Substitutions in a minibinder against a Streptomyces Rieske protein

The target is a Rieske 2Fe-2S domain-containing protein from Streptomyces.

Target sequence: MSDDLRWVAVLADEELLEGELLDVETDGRRVMLVRLIDGPVKAFQANCPHQGSLLADGEWDMEENILICPSHLWEFDLTNGRGINPSNCRLREYPVRLNGRHLDVALPDETGMTSR

Starting binder sequence: QIEVLEAFFIGEDEDEVSVEFELSDGSYIWVVLPADLSKVEKFKIYAFDENNELIEDLEVIGFDAENMTLEVSIEGQEIELDFSEQIKQFLLR

Every structure and outcome here comes from prediction, and none from measurement.

Consider two substitutions in the binder, E to F at position 20 and R to K at position 93, which are predicted to worsen binding greatly. In the parent sequence, the best design so far, E20 on strand 2 forms salt bridges with the target's R90 and R92, and loop residue R93 hydrogen-bonds to the backbone of target P49. The variant cannot be placed reliably on the target. Losing the acid is a plausible cause, though the two substitutions cannot be separated.

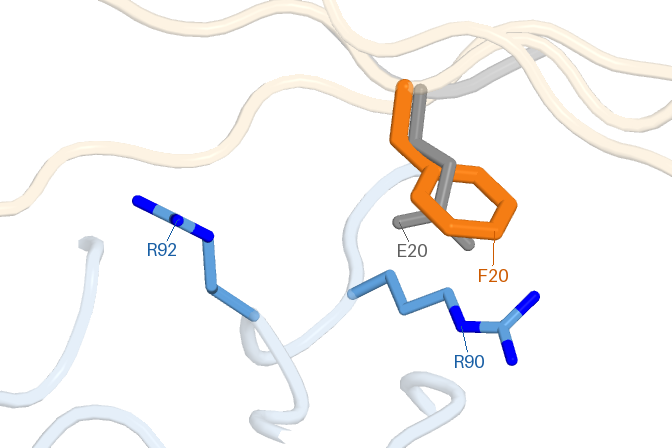
E to F at position 20 near target R90 and R92, with the old side chain gray, the new one orange and target residues blue. Here and below, any dashes link polar atoms that lie close in one sampled model; the text counts only contacts that most of the models share.

With E to I at position 22 and R to A at position 93, the binder is predicted to grip the target less well. I22, on strand 2, cannot keep the salt bridge to target R82, and A93 makes no lasting contact. The binder shifts, and its E12 takes over the pairing with target R92 from E20. Either substitution could be responsible.

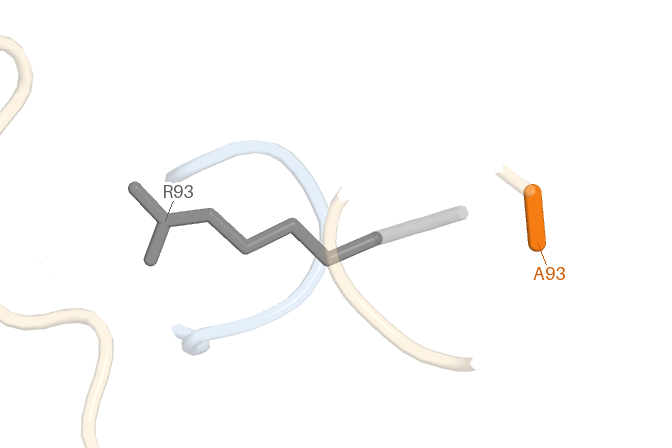
R to A at position 93, with the old binder laid onto the new pose and no target residue close enough to draw.

Following F to M at position 9 and K to L at position 44, predicted affinity decreases. The binder's F9, on strand 1, rests against target P49 and C89 while its backbone hydrogen-bonds to those of N88 and R90. K44, on strand 4, lies against target D3. No dependable complex emerges, but flexible methionine may replace the ring poorly, and leucine removes a positive charge beside an acid.

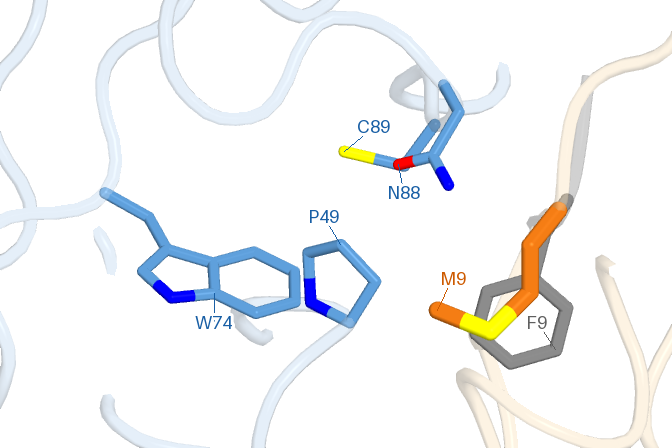
F to M at position 9, with target P49, W74, N88 and C89.

Here the binder carries E to R at position 20, and is predicted to bind far less well than the parent sequence. Its position on the target becomes uncertain. This lone substitution puts a positive charge where an acid paired with target R90 and R92, so repulsion is the likely explanation.

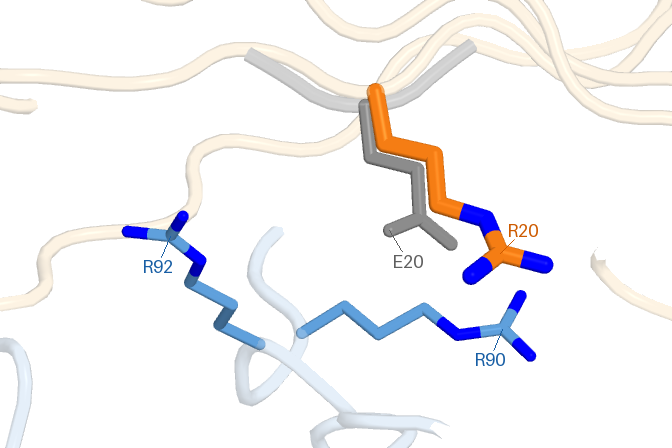
E to R at position 20, with target R90 and R92.

Introduced into the parent sequence, I to Y at position 10 loosens predicted binding. I10, on strand 1, lies against target R90 and R92, and tyrosine reaches L91 as well. However, the binder shifts, and its E20 and W30 lose contacts with R92. The larger ring may gain its extra contact by displacing useful neighbours.

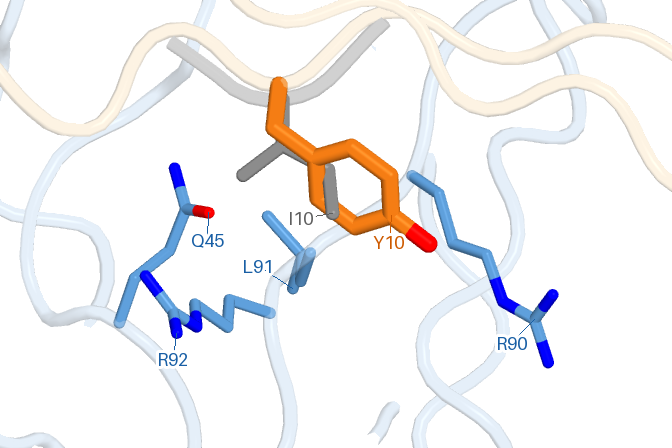
I to Y at position 10, with target Q45, R90, L91 and R92.

The variant with I to E at position 10 and L to M at position 54 is classed as strongly affinity-reducing in the prediction. It has no trustworthy placement. The binder's L54, in a loop, only grazes target S2, D3 and L5. An acid at position 10 might seem suited to target R90 and R92, but it could be costly to bury or repel the binder's own nearby acids.

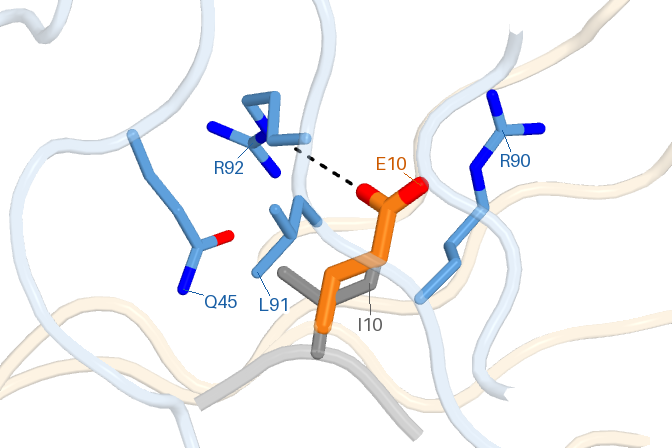
I to E at position 10, with target Q45, R90, L91 and R92.

Consider W to E at position 30 and L to P at position 54, which leave predicted binding about the same. The binder's W30, on strand 3, covers target R92, Y94 and P108. E30 trades this for a salt bridge with R92, while P54 settles against target S2 and the binder shifts. Gains and losses appear to cancel, and the parent sequence is kept.

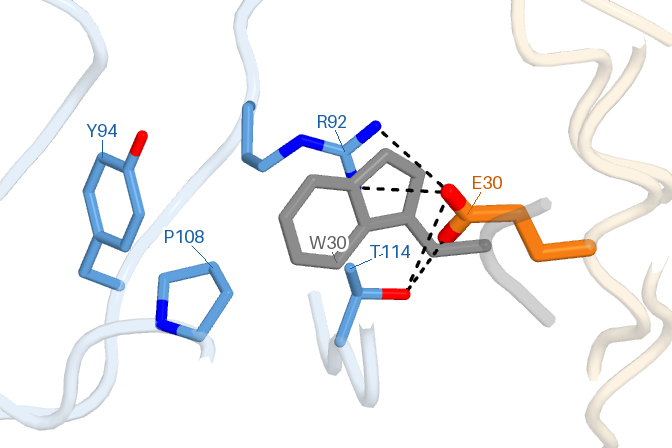
W to E at position 30, with target R92, Y94, P108 and T114.

With F to G at position 8 and K to Y at position 44, the binder's predicted grip is much weaker. F8, on strand 1, lies across target R82, C89 and R90. Glycine removes that surface and tends to destabilize strands, while tyrosine removes the charge beside target D3. Without a reliable complex, both remain suspects.

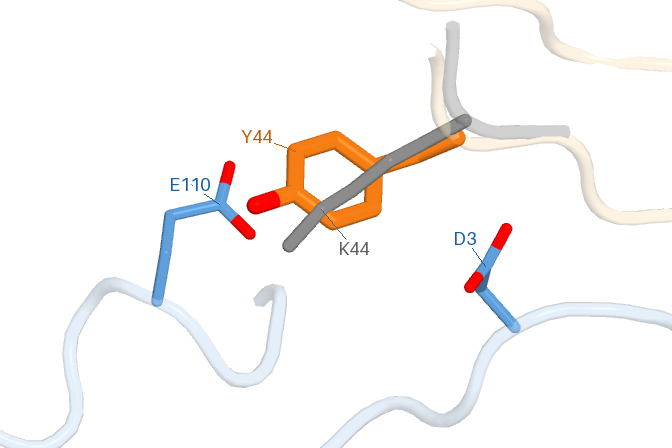
K to Y at position 44, with the variant laid onto the earlier design's pose beside target D3 and E110.

Following F to T at position 9 and Q to L at position 89, predicted affinity falls sharply. The binder's Q89, in the helix, only brushes target N88, whereas F9 is closely engaged. The new arrangement is unresolved, but threonine is probably too short to cover target P49 as the ring does.

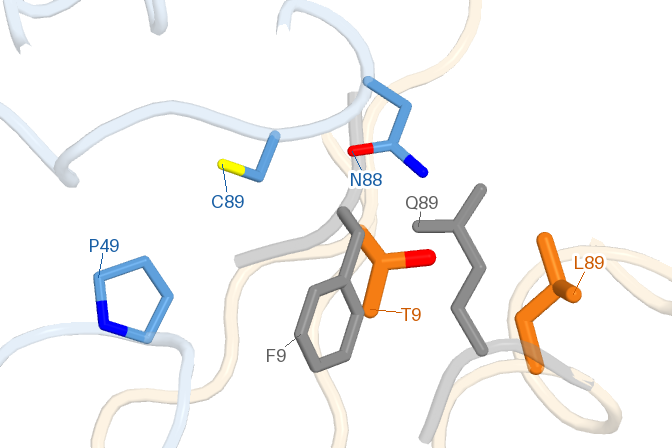
F to T at position 9 and Q to L at position 89, with target P49, N88 and C89.

This binder carries F to S at position 8 and Y to W at position 28, and falls far behind the parent sequence in predicted binding. Small, polar serine offers little to target R82, C89 and R90. Y28, on strand 3, has only a glancing contact with target R92, although tryptophan could crowd the area. No credible complex is available to distinguish these explanations.

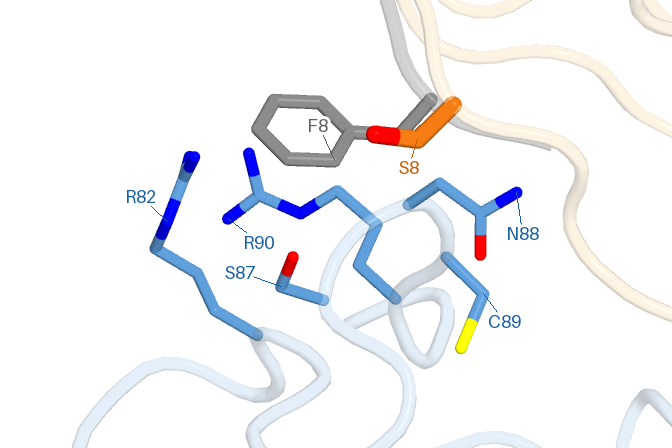
F to S at position 8, with target R82, S87, N88, C89 and R90.

Placed in the parent sequence, E to Q at position 20 loosens predicted binding. Glutamine keeps the shape and still lies against target R90, but both salt bridges disappear. The binder's E12 and S18 pick up target R92, while its I45 loses hydrogen bonds to target D3. The comparison suggests that the negative charge itself matters.

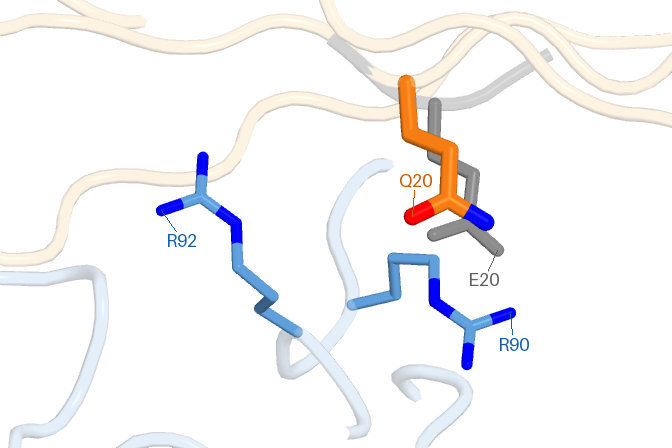
E to Q at position 20, with target R90 and R92.

The combination of E to K at position 20 and L to M at position 54 is predicted to be strongly affinity-reducing. No settled binding arrangement is found. Lysine facing target R90 and R92 probably repeats the repulsion inferred for arginine, though M54 may contribute.

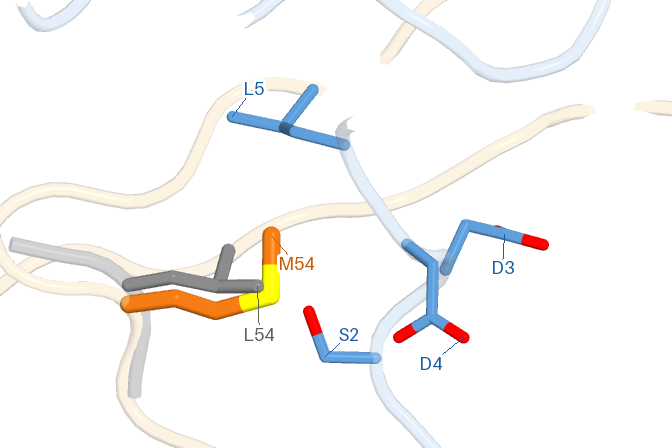
L to M at position 54, with the variant laid onto the earlier design's pose beside target S2, D3, D4 and L5.

Consider A to G at position 7 and E to Q at position 22, which are expected to worsen binding greatly. The binder's A7 hardly meets target N88, but glycine could loosen strand 1, and Q22 lacks the charge that paired with target R82. The complex is too uncertain to show which matters more.

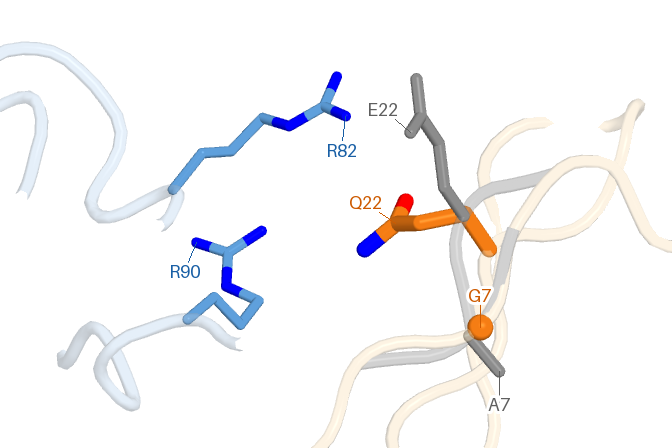
E to Q at position 22 and A to G at position 7, with target R82 and R90.

With L to I at position 58 and Q to H at position 89, the binder is predicted to hold the target less well. I58, on strand 5, keeps the backbone hydrogen bond to target M1 and the contact with S2, while H89 gains a hydrogen bond to target N88. These contacts do not explain the decline.

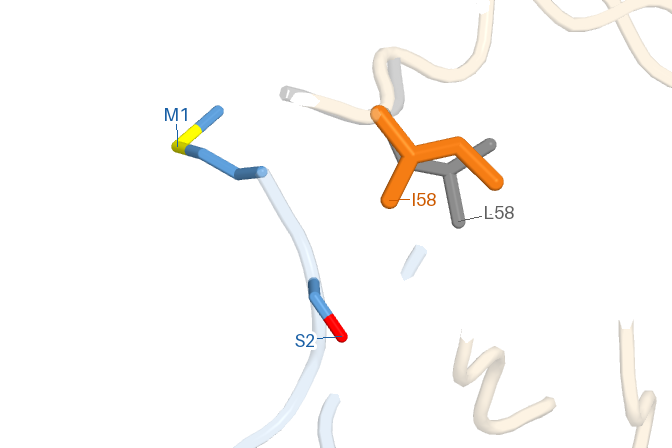
L to I at position 58, with target M1 and S2.

Following F to I at position 8 and R to M at position 93, computed affinity drops steeply, and the binder's placement is unclear. Isoleucine is hydrophobic but lacks a flat face for target R82, C89 and R90, and methionine cannot donate a side-chain hydrogen bond to target P49. All three replacements of F8 fare badly, although each has a companion substitution.

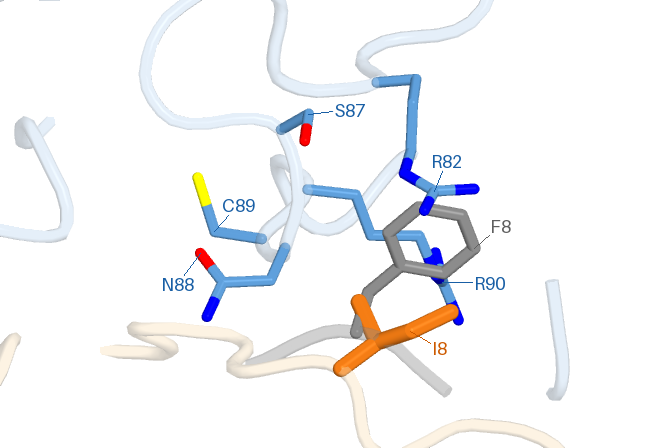
F to I at position 8, with target R82, S87, N88, C89 and R90.

Here the binder carries D to E at position 13 and R to Q at position 93, and outperforms the parent sequence in predicted binding. Neither acid at position 13, on strand 1, makes a persistent contact, and Q93 exchanges the hydrogen bond for light contact with target P49 and H50. The binder's I10 gains a backbone hydrogen bond to target Q45, while F9 leaves target C89. The contacts offer no clear cause. Both substitutions enter the parent sequence.

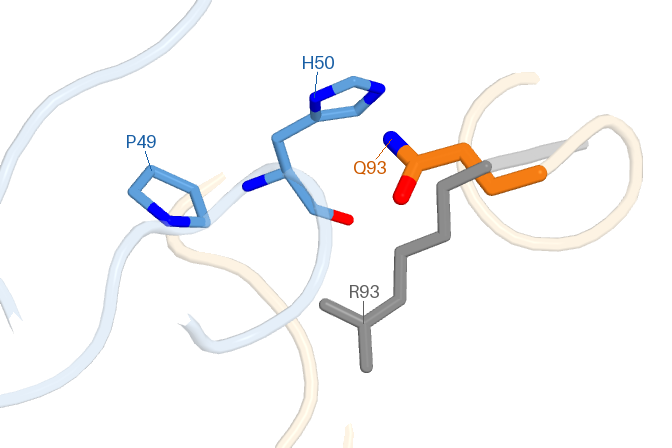
R to Q at position 93, with target P49 and H50.

Added to this new parent sequence, F to V at position 9 and L to F at position 54 greatly loosen predicted binding. No convincing complex forms in the model. Valine may fall short of target P49, and F54 may be too bulky where leucine now meets target L5. Again a loss of F9 accompanies a decline, without being isolated.

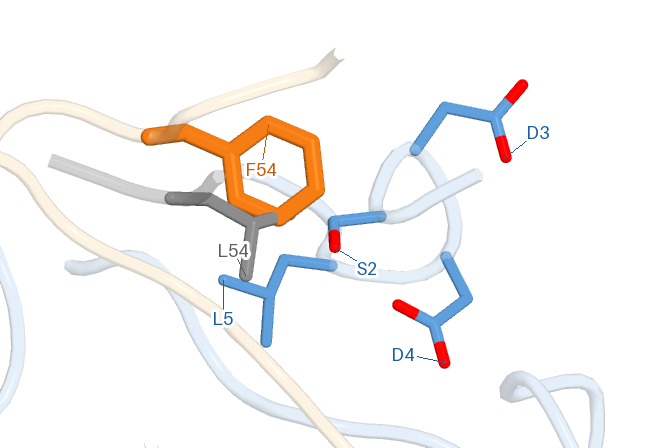
L to F at position 54, with target S2, D3, D4 and L5.

The variant with I to N at position 10 is predicted to be affinity-enhancing. N10 keeps the backbone hydrogen bond to target Q45 and replaces nonpolar contact with R90 and R92 by a hydrogen bond to the R90 backbone. The binder's E13 now engages target A46 and N47, although its E22 loses target R82. A compact, neutral amide seems to fit where tyrosine and glutamate do not. N10 is carried forward.

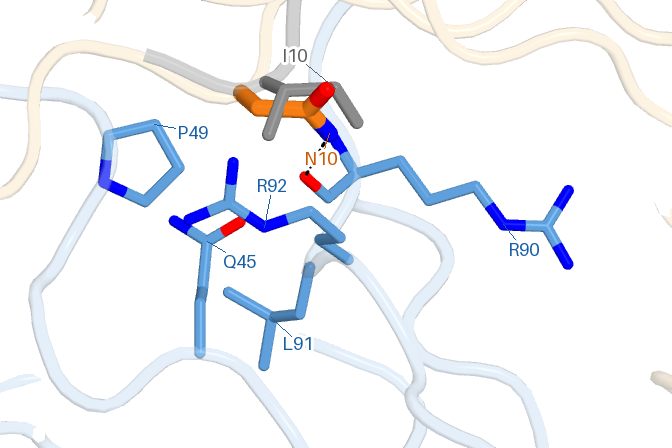
I to N at position 10, with target Q45, P49, R90, L91 and R92.

Consider E to D at position 20 and Y to F at position 28, which are predicted to improve binding. By now the binder's E20 pairs only with target R90, whereas D20 lies against both R90 and R92 and forms salt bridges with each. F28 keeps tyrosine's contact with R90 but gives up its hydrogen bond. The binder's E22 regains target R82, and its K44 hydrogen-bonds to the backbone of target T111. The shorter acid may fit the arginine pair better, though the credit cannot be divided. Both substitutions are kept.

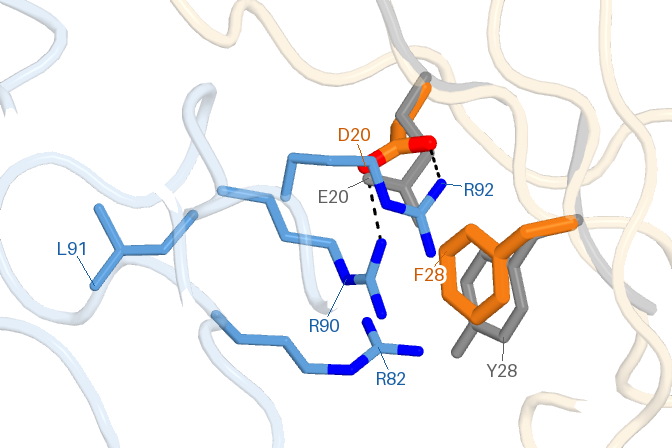
E to D at position 20 and Y to F at position 28, with target R82, R90, L91 and R92.

This design is the best overall, with a confidently modelled interface and far better predicted binding than the start. It carries N10, E13, D20, F28 and Q93.

Final binder sequence: QIEVLEAFFNGEEEDEVSVDFELSDGSFIWVVLPADLSKVEKFKIYAFDENNELIEDLEVIGFDAENMTLEVSIEGQEIELDFSEQIKQFLLQ

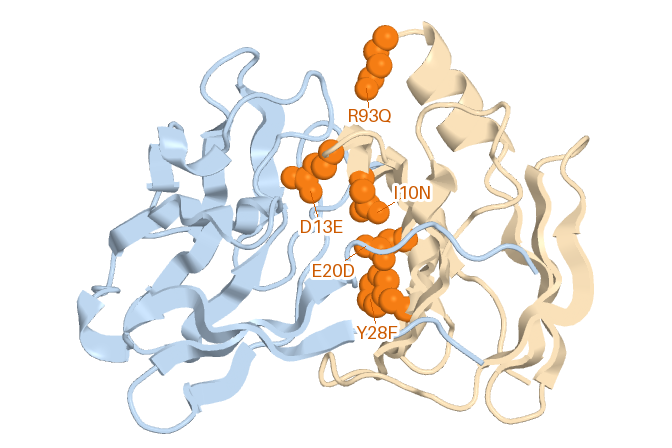
The final complex, with the target pale blue, the binder pale orange and side chains that differ from the start as orange spheres.

The predictions favor a binder that meets the target's R90 and R92 with an acid at position 20, which is aspartate in the best design. Neutral or positive residues there fare worse. They also favor compact, neutral asparagine at position 10, hydrogen-bonding to the target's backbone, over a bulky ring. On evidence from paired substitutions, they favor keeping binder F8 against target C89 and R90, and binder F9 against target P49, with its backbone bonded to N88 and R90. Smaller or nonaromatic residues at these two positions are best avoided.

Around this core, the favored design places E13 by target N47, E22 by target R82, F28 on target R90 and Q93 by target H50, although none is shown to be essential. Binder W30, Y46 and F48 cover the patch around target L5, P95 and P108, with glutamate tolerated at position 30 in one pairing. Binder K44, I45 and L58 hold the target's N-terminal residues. The predictions favor preserving these contacts together over adding one that displaces its neighbours.